Mutations at the interface of a minibinder designed against cyclopentanol dehydrogenase

The target was a bacterial cyclopentanol dehydrogenase, represented by this sequence: MIVQTGSMWAIQAIGATPSAAYSAANAGVHAMVRNLAIELAPYNIRINAVAPAVVETPVYNTFLSDDQVKEVLPTFNAFHPLGRNGQPRDVAEAILFLASEQASWITGTILPVDGGVTAGRQ

The starting binder, 65 residues long, had this sequence: SPEKEKLIEKIKREKEEFEEIFEEAVSELKKAESKDDKLDYLLTAATAYSAINMLQQIIEQLKAQ

Co-folded model of the target and the binder:
Amino acid sequence: MIVQTGSMWAIQAIGATPSAAYSAANAGVHAMVRNLAIELAPYNIRINAVAPAVVETPVYNTFLSDDQVKEVLPTFNAFHPLGRNGQPRDVAEAILFLASEQASWITGTILPVDGGVTAGRQ
Amino acid sequence: SPEKEKLIEKIKREKEEFEEIFEEAVSELKKAESKDDKLDYLLTAATAYSAINMLQQIIEQLKAQ
């Protein structure tokens, strides 16, 4: 039983976000999950992905100082209808569910775990 | 089985495609001058890395069956 963690680095597509290379790779992962769900089903393997929005992780420190991260990350809280950025636990709980027997009839899905961001942009 | 072996080979080819994406993203990250480009290639590399790991786990599960 496999849960693809999808892009935990996803930022809602607006003018200030990463663009072509990231979007293409992410779309490729989602298409692959749907295709493999069909092909893996005879082997009793489920495959799903989570699609996060802005999650507060250390990745931002690769290109921003600690002070810059503290300044920039709060600017994204309002992009989420739930009014806050995600935390690693918000995504991990969804992954644990998809991996569990409670999700035994769920395969080939891309699950937004994004505080509501994509509900108005699907 | 012949069908399982074909599926494993397809998954290996897909994994190789993401390995190429990962290598190019890392190479571009090292050359990137703007913060926007650095973020783009970092996230691309992370996405490809996650896909590579997932595809390897699938291969191992299929072989164990």
């Amino acid at each position: 039983m496999i849960v693809q963690t999808g892009s935990m680095w996803a930022i809602q597509a607006i003018g200030a976000t990463p663009s072509a290379a990231y979007s293409a790779a992410n779309a490729g992962v989602h298409a692959m999950v749907r295709n493999l769900a069909i092909e893996l089903a005879p082997y009793n393997i489920r495959i799903n992905a989570v699609a996060p929005a802005v999650v507060e992780t250390p990745v931002y420190n690769t290109f921003l100082s600690d002070d810059q991260v503290k300044e920039v990350l709060p600017t994204f809280n309002a992009f989420h209808p739930l009014g806050r950025n995600g935390q690693p636990r918000d995504v991990a709980e969804a992954i644990l569910f998809l991996a569990s027997e409670q999700a035994s009839w769920i395969t080939g899905t891309i699950l937004p775990v994004d505080g509501g961001v994509t509900a108005g942009r699907q | 089985s012949p069908e399982k072996e074909k599926l494993i080979e397809k998954i290996k080819r897909e994994k190789e495609e993401f390995e190429e994406i990962f290598e190019e993203a890392v190479s571009e990250l090292k050359k990137a001058e703007s913060k926007d480009d650095k973020l783009d290639y970092l996230l691309t590399a992370a996405t490809a890395y996650s896909a590579i790991n997932m595809l390897q786990q699938i291969i191992e599960q299929l072989k164990a069956q």

The site lay along a helical stretch of the target running from Ala20 to Leu40. Beside it were strand residues Ile2 to Thr5 and Ile47, loop residues Tyr43 and Ile45, and a further helix carrying Val59 to Phe63. Much of this surface was nonpolar, with an acidic point at Glu39. The binder presented two helices to it. The first set Leu7, Lys10, Ile11 and Phe18 against the target's long helix, and the second ran from Leu43, on target Tyr22, to Leu62, near target Tyr43.

Binding was never measured; every structure and effect described here came from computational prediction. In each round a script mutated the best binder so far, called the working design, and the variant was compared with it. All mutations were in the binder.

Round 1. Checked in silico, Leu7→Arg with Tyr41→Phe looked like a downgrade. Leu7 had rested against target Glu39 and Tyr43. Arginine formed a salt bridge with Glu39 and reached Leu40 but left Tyr43, while the binder's Lys10 lost its hydrogen bond to target Asn35. Phe41 gave up a faint contact with target Ala21. The new charge pair may not have repaid the loss of leucine against an aromatic ring.

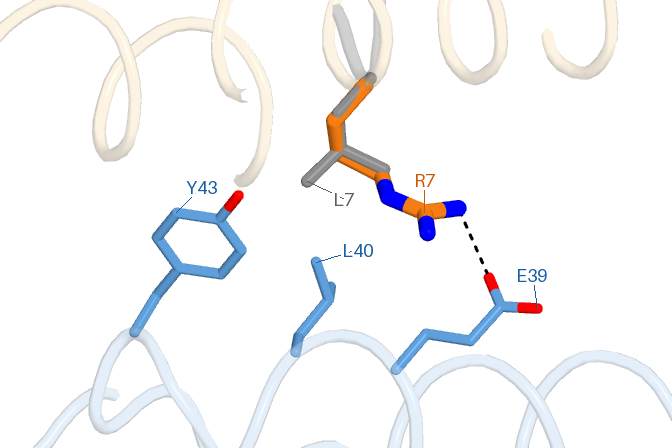
Leu7→Arg beside target Glu39, Leu40 and Tyr43, with the old binder overlaid on the new pose; in the close-ups the old side chain is gray, the new one orange and the target's residues blue. Here and below, any dashes link polar atoms that lie close in one sampled model; the text counts only contacts that most of the models share.

Round 2. For Leu7→Glu, Glu14→Asn and Ala51→Leu, the predicted binding verdict was unfavorable. Glu7 touched target Leu40 and Tyr43 but brought a negative charge close to Glu39, a likely source of repulsion. Asn14 lost light contacts with target Met32 and Leu36, whereas Leu51 pressed more fully on Val29 and Met32. The binder also moved, separating its Ile11 from target Leu36 and its Phe18 from Val29.

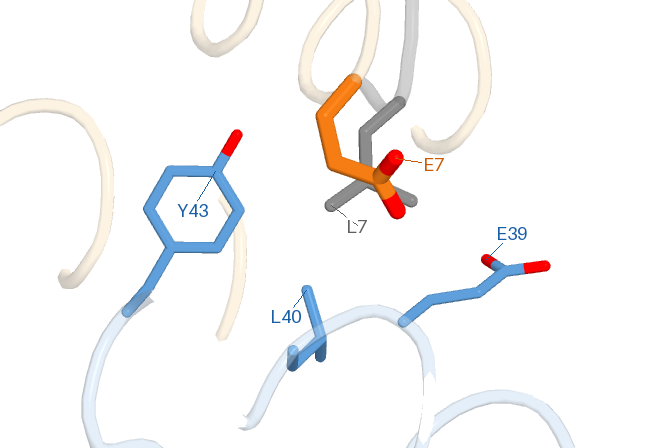
Leu7→Glu with target Glu39, Leu40 and Tyr43.

Round 3. With Leu55→Ile, Ile58→Phe and Gln61→Ile, predicted binding weakened sharply. The original residues had covered target Met32, Ile2 and Leu40. The variant could not be placed reliably, so its contacts were unknown. A ring at 58 may have crowded the surface, and β-branched isoleucine suits a helix less well than leucine, but neither explanation could be checked.

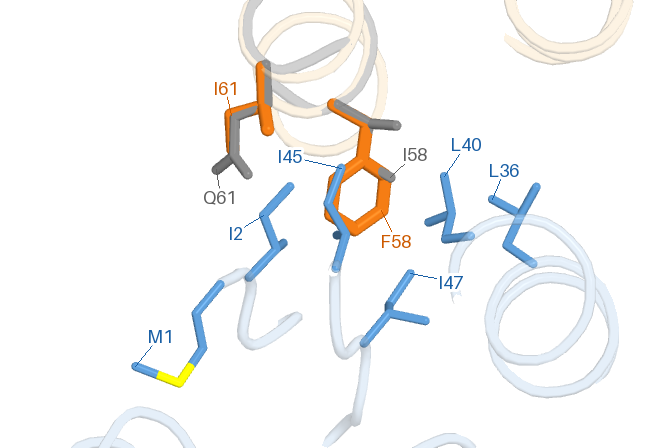
Ile58→Phe and Gln61→Ile, overlaid on the earlier design's pose, near target Ile2, Leu40 and Ile45.

Round 4. When Ala46→Tyr and Gln61→Phe were introduced, the modelled complex was weaker. Ala46 had made no lasting contact, and tyrosine reached target Thr5, Val59 and Tyr60. Phe61 moved from target Ile2 to Ile45, which the binder's Leu62 no longer touched. The ring may therefore have displaced a useful neighbor.

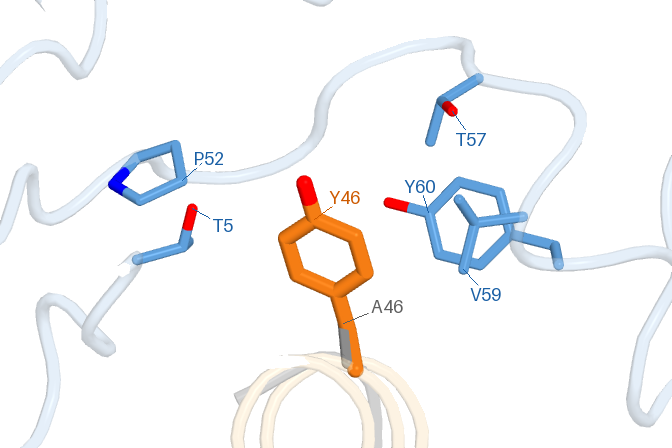
Ala46→Tyr near target Thr5, Val59 and Tyr60, with the old binder overlaid on the new pose.

Round 5. Compared with the working design, Met54→Val, Gln57→Leu, Gln61→His and Gln65→Asp were predicted to reduce affinity. Met54 had spanned target Gln4, Met32 and Ile47, whereas the shorter valine met Ile2 and Gln4. Leu57 lost a slight contact with Ile2, and Asp65 lacked glutamine's hydrogen bond to the backbone of target Tyr43. His61 repeated the behavior of Phe61, taking up Ile45 as the binder's Leu62 lost it.

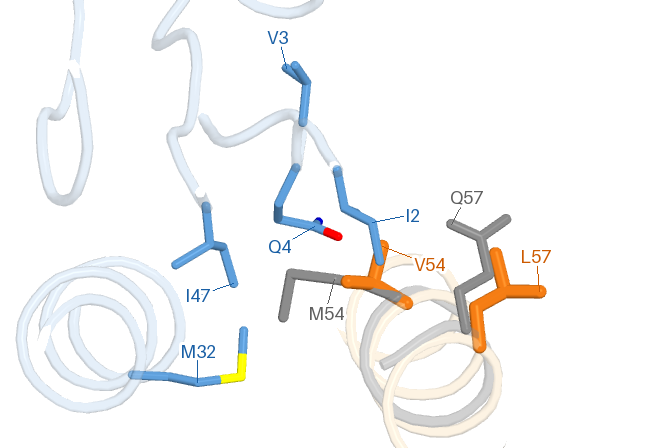
Met54→Val and Gln57→Leu with target Ile2, Gln4, Met32 and Ile47.

Round 6. The combination of Lys10→His, Phe18→Ile, Thr44→Leu and Gln65→Met appeared in silico to be a step down. His10 only grazed target Glu39, losing the salt bridge and the hydrogen bond to Asn35. Ile18 kept target Met32 but not Val29. Leu44 lay against target Tyr22 and Ala25, and Met65 against Tyr43 and Ile45, but each replaced a hydrogen bond to the target's backbone. Added nonpolar contact seemingly did not offset these losses.

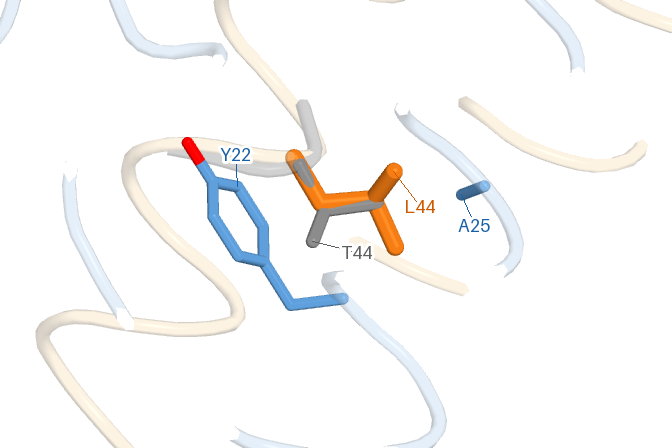
Thr44→Leu beside target Tyr22 and Ala25, with the old binder overlaid on the new pose.

Round 7. On Leu7→Met and Met54→His, the computed verdict for binding was unfavorable. Met7, like Arg7, exchanged target Tyr43 for Leu40. His54 lay along target Ile2, Val3 and Gln4 and hydrogen-bonded to the Val3 backbone, leaving Met32 and Ile47. The binder's Ile11 also lost target Leu36, so a looser seating of the first helix may have contributed.

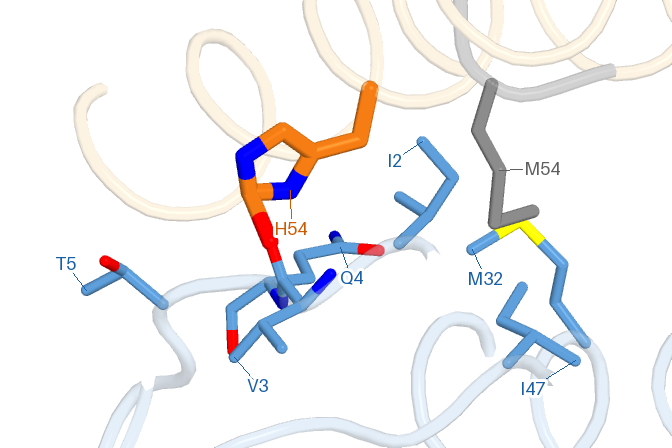
Met54→His with target Ile2, Val3, Gln4, Met32 and Ile47.

Round 8. With Gln61→Met and Lys63→Glu, predicted binding held steady. The flexible methionine kept target Ile2 and added Ile45, without evident benefit. Position 63 stayed clear of the target with either charge. Neither mutation was kept, and the starting binder remained the working design.

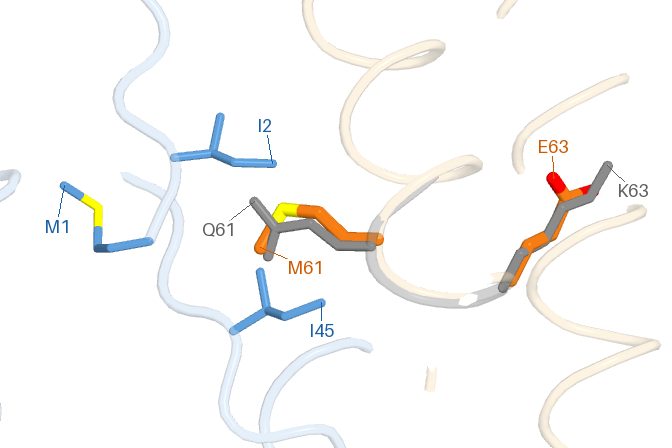
Gln61→Met and Lys63→Glu, shown with target Met1, Ile2 and Ile45.

Round 9. When Phe18→Asn and Gln65→Glu were introduced, the complex was predicted to be weaker. Phenylalanine had covered target Val29 and Met32, but the small, polar asparagine only brushed Met32. Glu65 lost the hydrogen bond to target Tyr43. A carboxylate cannot donate such a bond as glutamine's amide can, which could also explain its loss with Asp65.

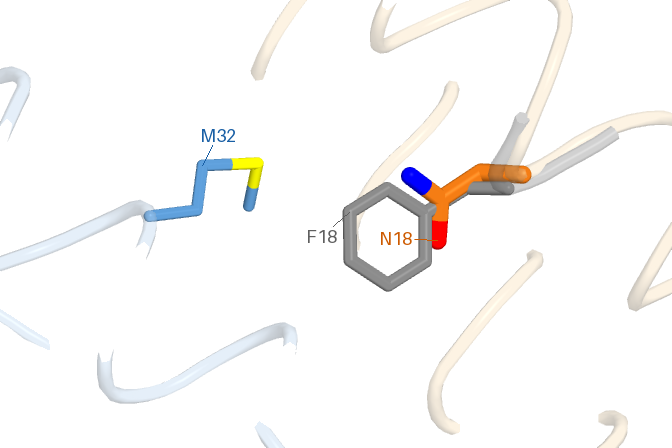
Phe18→Asn beside target Met32, with the old binder overlaid on the new pose.

Round 10. Relative to the working design, Glu14→Tyr and Leu42→Tyr were predicted to enhance affinity. Leu42 had scarcely reached target Phe63, whereas tyrosine lay against Val59, Thr62 and Phe63, and the binder's Lys38 joined it on Phe63. Tyr14 turned a marginal contact with target Met32 into a firm one. Both rings plausibly covered nonpolar surface that had been underused, outweighing the lost hydrogen bond from Lys10 to target Asn35. This variant became the working design.

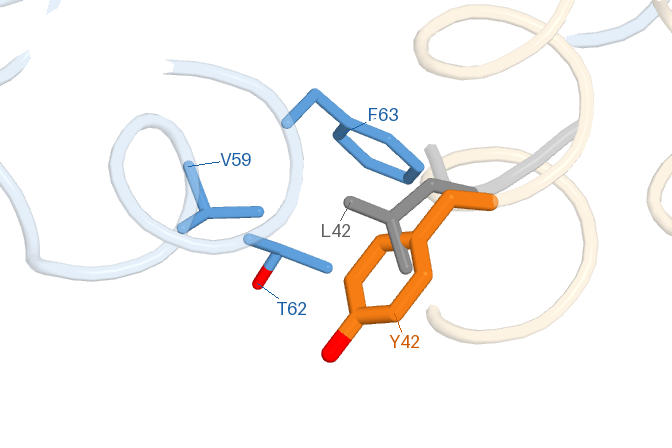
Leu42→Tyr with target Val59, Thr62 and Phe63.

Round 11. Checked in silico, Ile11→Phe, Ser50→His and Gln65→Ile looked like a severe downgrade. In the working design, Ile11 sat on target Leu36, Ser50 hydrogen-bonded to Gln4, and Gln65 to the Tyr43 backbone. No trustworthy arrangement emerged for the variant. Rings at 11 and 50 may have been too bulky, and isoleucine's side chain could not have made the bond at 65.

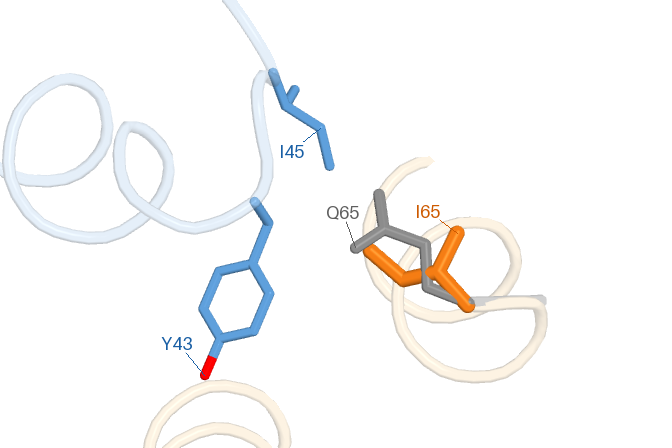
Gln65→Ile, overlaid on the earlier design's pose, near target Tyr43 and Ile45.

Round 12. For Glu3→Asp, Leu7→Ala and Ala51→Glu, the predicted verdict was strongly unfavorable. The variant's position on the target was uncertain, leaving only the old contacts as a guide. Glu3 had merely skimmed target Tyr43, but alanine removed most of the side chain that had met Glu39 and Tyr43. Glu51 put a charge where alanine had lain close to target Gln4 and the nonpolar Val29, which may have been costly.

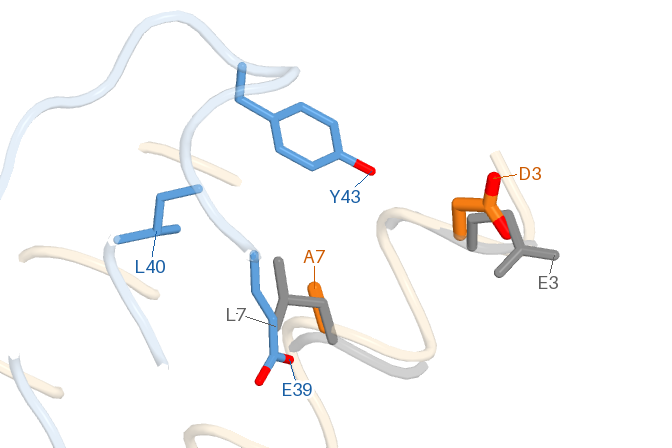
Leu7→Ala and Glu3→Asp, overlaid on the earlier design's pose, near target Glu39, Leu40 and Tyr43.

Round 13. With Leu39→Met, Tyr49→Ala and Met54→Arg, predicted binding improved. Met39 kept leucine's contact with target Phe63 and extended to Tyr60. Arg54 remained against target Ile2 and Gln4 but released Ile47; its long aliphatic stem could plausibly stand in for methionine there. Position 49 was out of contact throughout, and the binder's Tyr14 lost target Met32. These modest changes did not clearly explain the gain. All three mutations were carried forward.

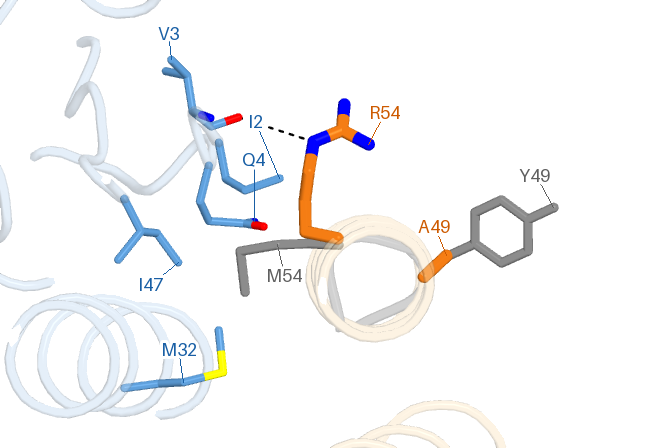
Met54→Arg and Tyr49→Ala, shown with target Ile2, Gln4 and Ile47.

Round 14. When Lys10→Pro and Tyr42→Ala were introduced, the modelled complex was weaker. Proline abolished the salt bridge to target Glu39 and may have distorted the first helix, where Lys4 lost a backbone hydrogen bond to target Tyr43. Ala42 retained target Phe63 but not Val59 or Thr62. New contacts elsewhere, including the binder's Leu43 on Val59, apparently did not compensate.

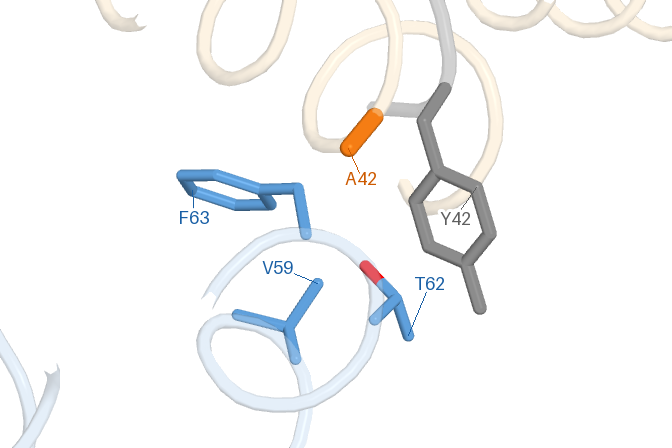
Tyr42→Ala with target Val59, Thr62 and Phe63.

Round 15. Against the working design, Leu7→Ala and Lys38→Glu were predicted to reduce affinity greatly. Leu7 had lain on target Glu39 and Tyr43, and Lys38 on Phe63. As with the earlier Ala7 variant, no dependable complex was obtained. The repetition suggested that position 7 needed more bulk than alanine provided, although an acid beside the Phe63 ring may also have hurt.

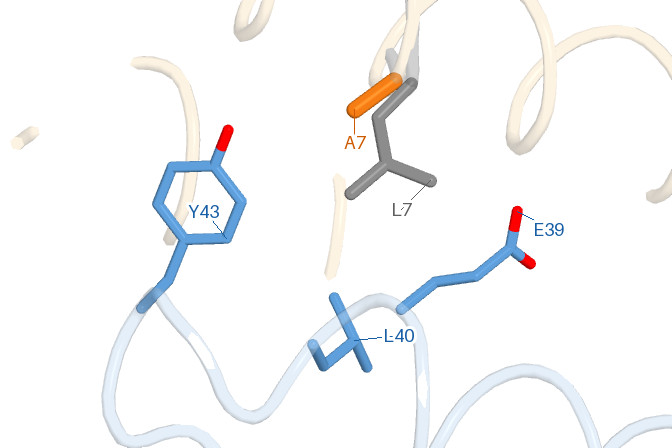
Leu7→Ala, overlaid on the earlier design's pose, near target Glu39, Leu40 and Tyr43.

Round 16. In silico, Tyr14→Lys, Phe18→Met, Ser50→Glu and Gln65→Phe looked like a large step down. Lys14 left target Leu36, where the tyrosine had by then settled, and Met18 held Val29 but not Met32. Glu50 lost the hydrogen bond to target Gln4, while Phe65 traded its backbone bond for nonpolar contact with Tyr43 and Ile45. The binder changed position, and its Asp40 slid from target Ala21 and Tyr22 to Pro18 and Ser19. Several anchors seemed to have loosened together.

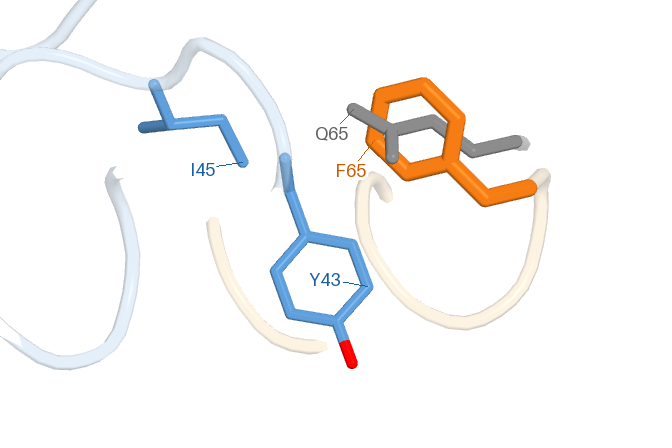
Gln65→Phe with target Tyr43 and Ile45.

Round 17. For Glu17→Met, Ala46→Glu, Asn53→Ala and Lys63→Glu, the computed binding verdict was favorable. Only Glu46 approached the target, lightly touching Val59, so the contacts did not account for the result. Alanine favors helices more than asparagine does and might have steadied the second helix, but this was conjecture. All four mutations entered the working design.

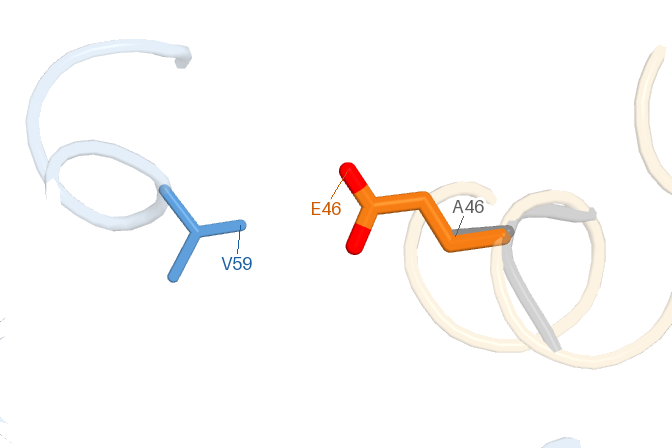
Ala46→Glu beside target Val59.

Round 18. With Lys4→Arg and Lys30→Asn, binding was predicted to stay about the same. Arg4 reproduced both the lysine's contact with target Tyr43 and its backbone hydrogen bond, as might be expected of another long, basic residue. Position 30 remained away from the target, and the binder's Gln65 settled against Tyr43. The mutations were not retained.

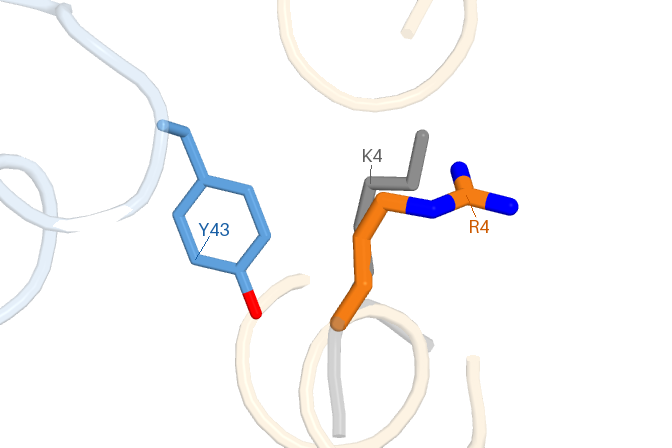
Lys4→Arg beside target Tyr43.

Round 19. When Tyr41→Phe, Tyr42→Trp, Gln61→Tyr and Gln65→Phe were introduced, the predicted complex was weaker. Phe41 preserved the contact with target Ala21, while Trp42 kept Val59 and Phe63 but lost Thr62. Tyr61 firmed up glutamine's slight contacts with target Ile2 and Ile45, but Phe65 lost the hydrogen bond to Tyr43 and found no other partner. The losses at 42 and 65 were the most plausible causes.

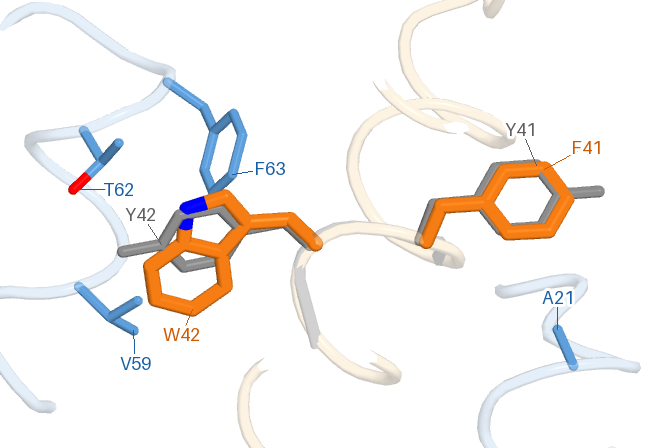
Tyr42→Trp and Tyr41→Phe with target Ala21, Val59, Thr62 and Phe63.

The best binder overall was that of round 17, which combined the mutations of rounds 10, 13 and 17. It was predicted to bind far better than the starting design, with a confidently modelled interface. Its sequence was: SPEKEKLIEKIKRYKEMFEEIFEEAVSELKKAESKDDKMDYYLTAETAASAIARLQQIIEQLEAQ

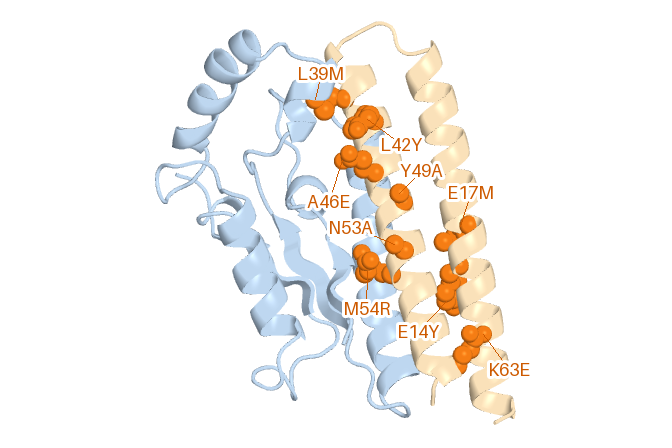
The whole final complex, with the target in pale blue, the binder in pale orange and the side chains that differ from the start as orange spheres.

Because no mutation was tested alone, the target's preferences could only be inferred from groups. On the binder's first helix, the predictions favored leucine at 7 against target Glu39 and Tyr43, and lysine at 10 to pair with Glu39. They also favored Ile11 and Tyr14 over target Leu36, and phenylalanine at 18, the only residue tried there that covered both Val29 and Met32.

On the second helix, they favored tyrosine at 42, flanked by Lys38 and Met39, on the target's Val59, Thr62 and Phe63 patch. Long or nonpolar side chains at 54, 55, 58 and 62 covered the surface formed by target Ile2, Met32, Leu40 and Ile45. Polar residues supplied the hydrogen bonds: Asp40 to the target backbone from Ala20 to Tyr22, Thr44 to that of Tyr22, Thr47 to Asn26, Ser50 to Gln4, and Gln65 to the backbone of Tyr43.

The predictions disfavored variants that shrank or charged position 7, removed the ring at 18 or 42, enlarged Ser50, or placed a ring at 61, and every variant that replaced Gln65 fared worse. Overall, they favored extending cover of the target's nonpolar patches while leaving the salt bridge and the hydrogen bonds to its backbone in place.